Tuning an antibody against S-adenosylmethionine decarboxylase

The target is the S-adenosylmethionine decarboxylase proenzyme from Katanobacteria: MKIKKYHQIFDIDNCNKNIKDDQILRDTLQKIAAEVGTKVSEGPVNEECSPENSGYSGLCVVEHARVALQASGETNTIHADIFSFKEWDKEKILKLLLDTFSTKTSEVKNKEMWWG

The starting binder is an antibody Fv with heavy and light variable domains: VH: EVQLVESGAEVKKPGSSVKVSCKASGYLSKSSVIHWVRQAPGQGLEWMGGIILLFDKTYYAQKFQGRVTITADESTSTAYMELSSLRSEDTAVYYCARSLLPEPGALDVWGQGTTVTVSS VL: QSALTQPASVSGSLGQSVTISCTGTSSDIGGDNKVSWYQQHPGKAPNLMIYETDRASGVSNRFSGSKSGNTASLTISGLQAEDEADYYCSSTGGFSNPVFGGGTKLTVL

This is the structural model for those sequences.
């Protein structure tokens, strides 16, 4: 029997000032990982932003899943990337991202796939 | 500016079904959420369900689970609500309304309403 | 399942202020849920007036919204005859669970 694989990407633009707060970004990554996974295997692993880019790139590896969060202070955008062998509560994840980072003018893009 | 135009009034017999359409005058973005809200004569507003286009996912109020089907056709910018096994208490005005993410609870555009009368 | 409680009716004289309350639970209004307010004139569709504390486009600054504890409030100052309508609150905690209050009939004396 094939194992189903699930992938989801969110893009949010016109984000608020929290996009530039590394602690908020780190905390958000951890909350997403906790929602998606059952046990943390590795991470979060964070890369410090380049001064030129004012960005954040974080990755968390959990049991059966990988979660990445990429933010740019230059473009005021955030990108979330979720891969798992199990489904997750995508509404809860989107609500967390919107409550934390969005403004009234933010647009949300979503791509999701599954196979197997 | 987006406008929502609903299909015309319907008179139905008990046990039948009704399908109400809701056409947007402009393009419905993926950030759109289309809600269906009904109002029985002299009564308040009652949320029936909705479809979030971003996920292509429908949500139904528990009261209507099993009787209501909500769909959307993004190519025609039209949403549909079908209510089956009609009873006299389903006589109401049926509204479609739109919200935009990130404010899904802000129903900022409403259709004109579709009157559905269920009589025996 | 929670329900939002509004007074059945309120009244006020031209030029006065009125406040319409909307009471829920800590998981409705007191929590992370977002509250919206709608105005409905007879025979017309509802019209969004307030989302949280923000007025919808074109809504007079005589309308304001607030929230304290488990109660949201819509305040209308400088009452005018056109304000006579039904007013509904709604609480939404995400995409799947909007709840409307029972509505309040505002009469302008």

The site spans a helical stretch of the target, including K90, E91, L94, K95, L98 and D99, a loop from S102 to S106, and strand residues such as F10, E107, V108 and N110. Numbering runs sequentially along each chain. Antibody residues are marked heavy or light, and all others are the target's.

At the start, heavy L54 and heavy F55 in CDR-H2 lie against the strands and helix, with heavy Y59 and light F95 also on the helix. Heavy P102 rests on target L98 and S102, and light D54 forms a salt bridge with K104. Every structure and outcome here is computed rather than measured, with each effect judged by comparing modelled interfaces.

Problem: How does the pair heavy L100D and heavy E103Q look for binding?

Solution: Promising, as predicted binding improves. In CDR-H3, heavy position 100 has no steady target contact before or after. The glutamate at heavy 103 only grazes K104, whereas the neutral glutamine settles against it. Meanwhile, light D54 loses its packing and salt bridge with K104, and heavy P102 leaves L98. This trade does not clearly explain the gain, and neither mutation can be credited alone. Both enter the current lead.

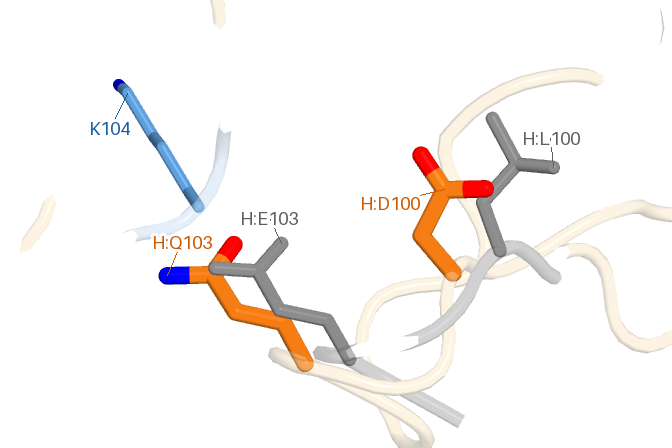
Heavy E103Q and heavy L100D with target K104, showing old side chains in gray, new ones in orange and the target in blue. Only one of the repeated predictions is pictured each time, with dashes for its possible hydrogen bonds; the text goes by what most predictions agree on, which may be fewer bonds.

Problem: The claim is that the heavy L54H mutant binds better than the current lead. Agree or disagree?

Solution: Disagree; it is predicted to bind far worse. The leucine lies along the target strand at V108, K109 and N110. With histidine, the antibody cannot be placed reliably, which suggests that a polar ring is a poor substitute for that nonpolar packing.

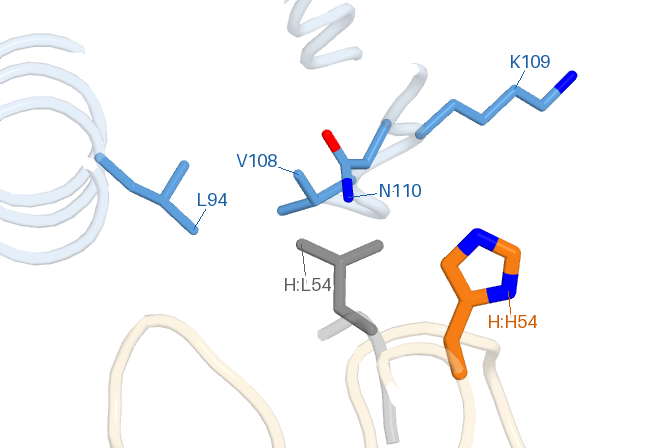
Heavy L54H, laid onto the earlier design's pose, with target L94, V108, K109 and N110.

Problem: Consider heavy F55L. Does it raise, lower or preserve binding?

Solution: It lowers predicted binding. The phenylalanine spans helix and strands, touching F10, K90, E91, L94 and N110. Leucine keeps most of this and adds a backbone hydrogen bond to K90, but no longer reaches N110. Heavy L54 and heavy P102 gain some packing, while heavy S31 loses its hydrogen bond to the V108 backbone. The smaller side chain probably fills the space less well.

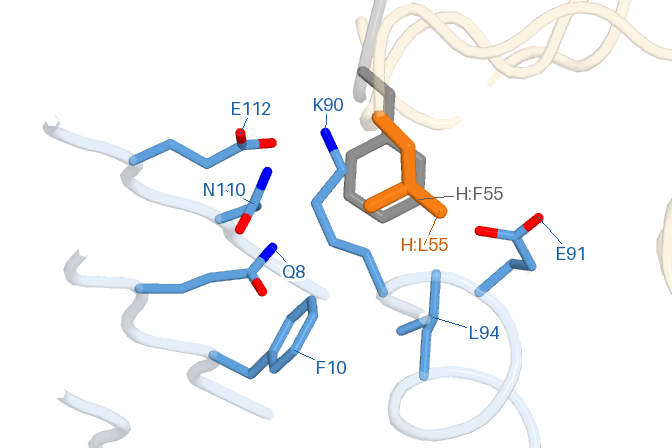
Heavy F55L among target residues including F10, K90, E91, L94 and N110.

Problem: Can the heavy L54E mutant out-bind the current lead?

Solution: No, it is predicted to fall far short. No dependable binding arrangement emerges. Glutamate would put a charge where leucine covers V108, K109 and N110, and the nearby lysine apparently cannot repay the cost of stripping water from it.

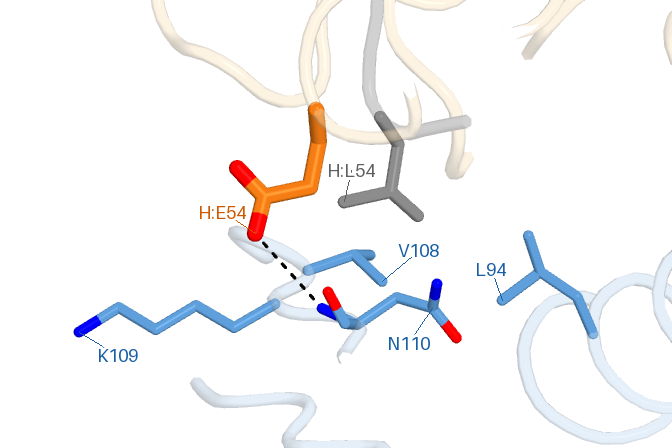
Heavy L54E with target L94, V108, K109 and N110.

Problem: How does heavy Y59K look for binding?

Solution: Unremarkable, with predicted binding about the same. This CDR-H2 tyrosine leans on E91 and hydrogen bonds to it, while lysine forms a salt bridge with the same residue. The two ways of engaging the carboxylate seem comparable, and the current lead keeps tyrosine.

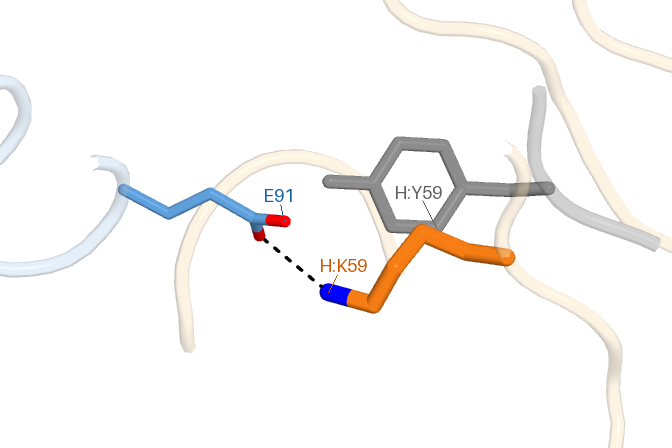
Heavy Y59K with target E91.

Problem: Suppose the heavy S31L mutant is called a better binder than the current lead. Agree or disagree?

Solution: Disagree; its modelled binding is much worse. This CDR-H1 serine hydrogen bonds to E107 and the backbone of V108. A leucine side chain can do neither and needs more room, which may be why the mutant finds no convincing position on the target.

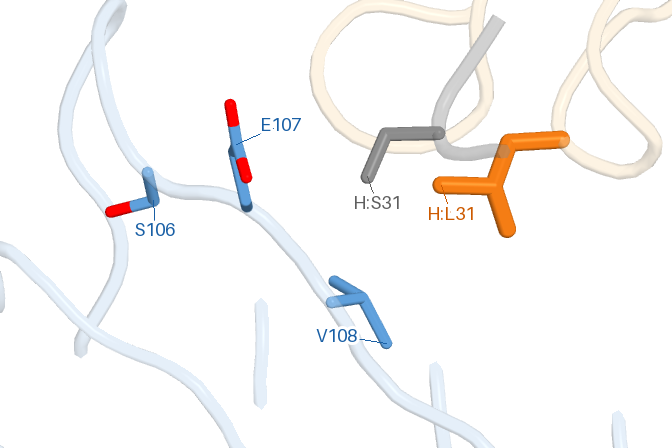
Heavy S31L with target S106, E107 and V108.

Problem: Consider heavy T58A together with light D32Y. Do they raise, lower or preserve binding?

Solution: They lower predicted binding sharply. Neither the CDR-H2 threonine nor the CDR-L1 aspartate touches the target steadily in the current lead, and the mutant's placement is uncertain. The contacts do not explain the loss or reveal which mutation is responsible.

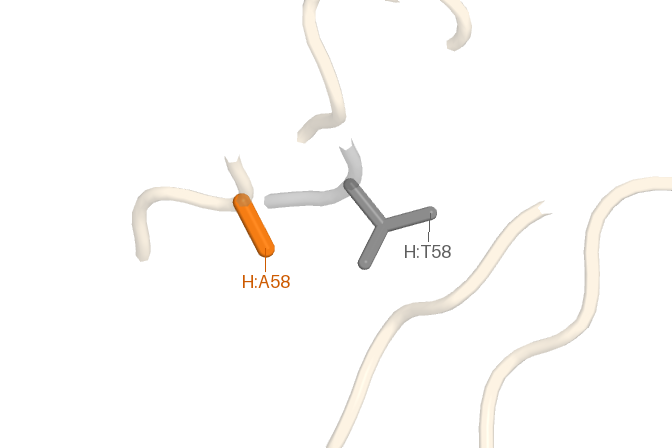
Heavy T58A, with no target residue close enough to be drawn.

Problem: Can the heavy L54N mutant bind more tightly than the current lead?

Solution: No, the prediction puts it far behind. Asparagine is close to leucine in size and uncharged, yet it also leaves no trustworthy model of the complex. Taken with histidine and glutamate, this points to a need for nonpolar surface against the strand from V108 to N110.

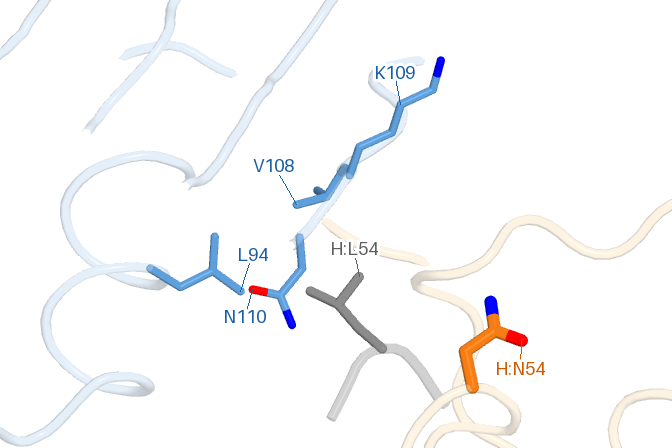
Heavy L54N, laid onto the earlier design's pose, with target L94, V108, K109 and N110.

Problem: How does heavy P102T look for binding?

Solution: Promising, since computed binding improves. In the current lead, this CDR-H3 proline rests on target S106, whereas threonine meets target S102. Elsewhere, light D32 gains a backbone hydrogen bond to K95, light K34 comes near that same positive charge, and heavy S31 loses its bond to the V108 backbone. Removing proline's rigid ring may let the interface settle differently. The mutation is carried forward.

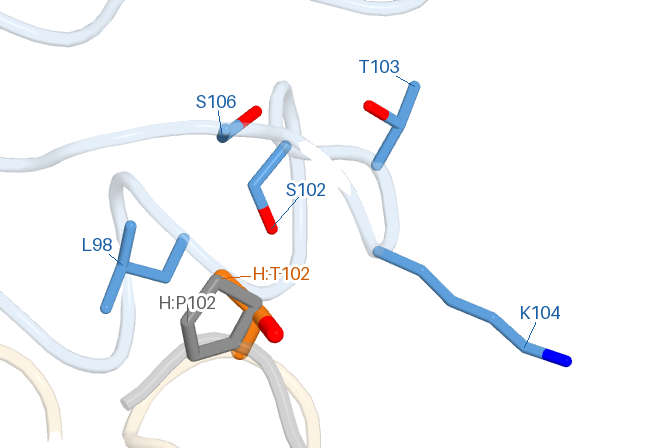
Heavy P102T with target L98, S102, T103, K104 and S106.

Problem: The claim is that heavy I52L makes a better binder than the current lead. Agree or disagree?

Solution: Disagree; it is expected to bind worse. The CDR-H2 isoleucine only brushes E91, and leucine has no steady contact. Heavy K57 and heavy L101 gain packing, but heavy T102 moves from target S102 to T103, and light D32 and light K34 draw away from K95. Isoleucine's branching may help position the surrounding loops.

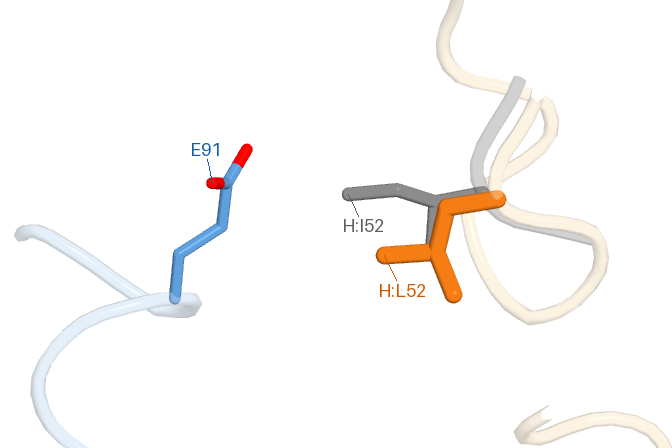
Heavy I52L with target E91.

Problem: Consider heavy F55Y. Does binding rise, fall or hold?

Solution: Predicted binding falls steeply. Tyrosine keeps contact with E91 but loses F10, K90, L94 and N110. Its only addition is a hydroxyl, so the space between helix and strands probably lacks either the room or a hydrogen bond partner for that group.

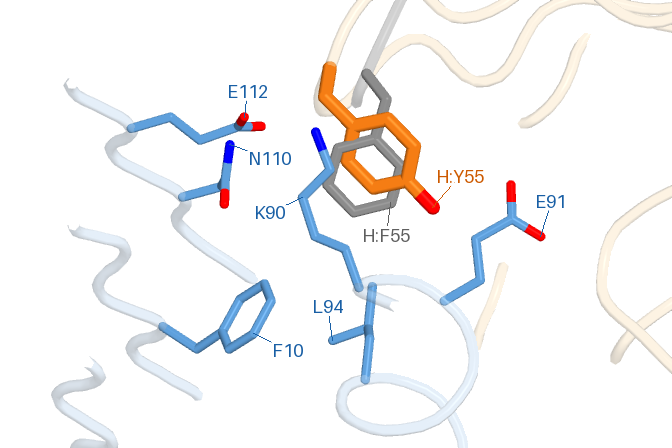
Heavy F55Y with target F10, K90, E91, L94, N110 and E112.

Problem: Can the light G94T mutant out-bind the current lead?

Solution: No, it falls short in the prediction. Both residues merely skim K95, so the contacts offer no explanation. Glycine may allow a CDR-L3 backbone shape that threonine resists.

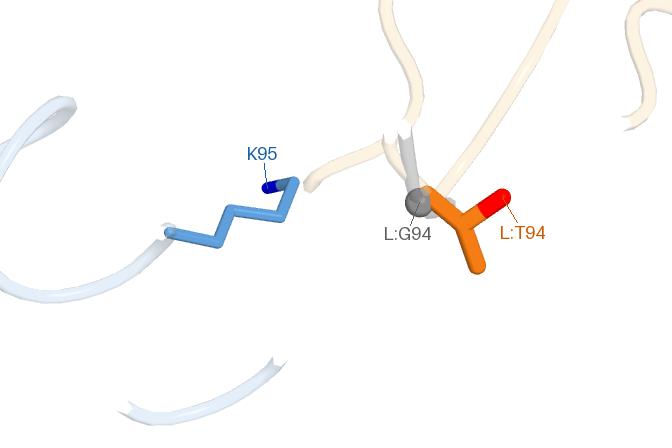
Light G94T with target K95.

Problem: How does light K34Y look for binding?

Solution: Unremarkable, with modelled binding essentially unchanged. This CDR-L1 lysine forms a salt bridge with D99 but sits near the like charge of K95. Tyrosine hydrogen bonds to both and lies against K95, while light D32 loses its backbone bond there. Gains and losses appear to cancel, and lysine stays.

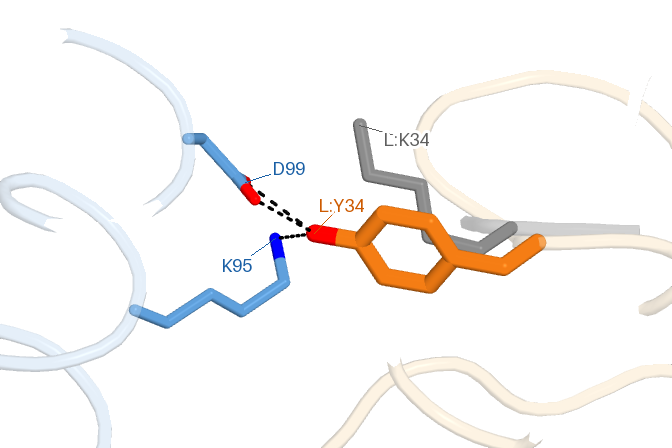
Light K34Y with target K95 and D99.

Problem: Suppose the heavy S31N mutant is called a better binder than the current lead. Agree or disagree?

Solution: Agree, it is predicted to bind better. By now the serine makes only glancing contact with V108. Asparagine hydrogen bonds to the backbones of S106 and V108 and nestles against E107 and V108. Its amide plausibly offers both the reach that serine lacks and the polarity that leucine lacks. The mutation is kept.

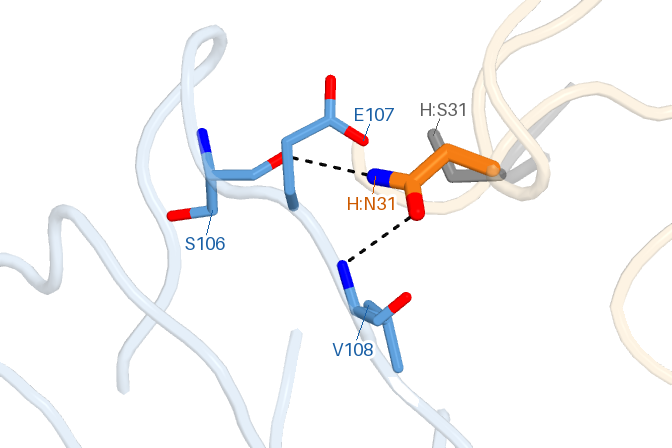
Heavy S31N with target S106, E107 and V108.

The best design overall combines heavy S31N, heavy L100D, heavy P102T and heavy E103Q: VH: EVQLVESGAEVKKPGSSVKVSCKASGYLSKNSVIHWVRQAPGQGLEWMGGIILLFDKTYYAQKFQGRVTITADESTSTAYMELSSLRSEDTAVYYCARSDLTQPGALDVWGQGTTVTVSS VL: QSALTQPASVSGSLGQSVTISCTGTSSDIGGDNKVSWYQQHPGKAPNLMIYETDRASGVSNRFSGSKSGNTASLTISGLQAEDEADYYCSSTGGFSNPVFGGGTKLTVL

It is predicted to bind far better than the start, although confidence in its modelled interface is only moderate.

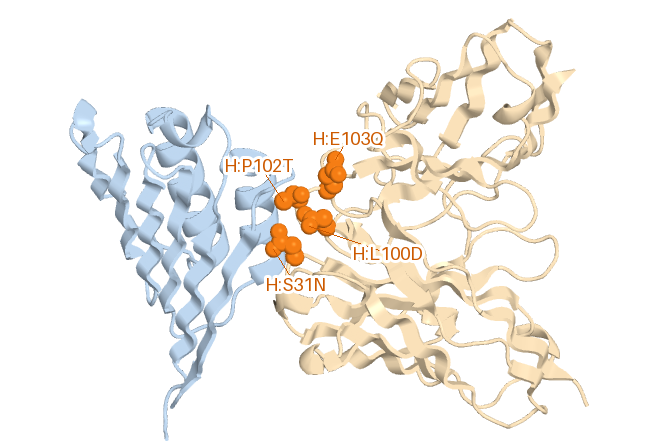
The whole final complex, with the target in pale blue, the binder in pale orange and side chains that differ from the start as orange spheres.

For this target, the predictions favor a nonpolar core, with leucine at heavy 54 against V108 and N110, and phenylalanine at heavy 55 between helix and strands. Light F95 covers more of the helix, though no mutant tests it. Around that core they favor polar side chains: asparagine at heavy 31 to bond with the target backbone, and threonine at heavy 102. Glutamine at heavy 103 meets K104, but its benefit is seen only alongside aspartate at heavy 100. Tyrosine and lysine serve about equally at heavy 59 and light 34, facing the helix's charges.

The predictions argue against polar or charged residues at heavy 54, a smaller side chain or added hydroxyl at heavy 55, and nonpolar bulk at heavy 31. They also favor keeping heavy I52 and light G94 and avoiding the pairing of heavy T58A with light D32Y, since even residues with little direct contact can matter.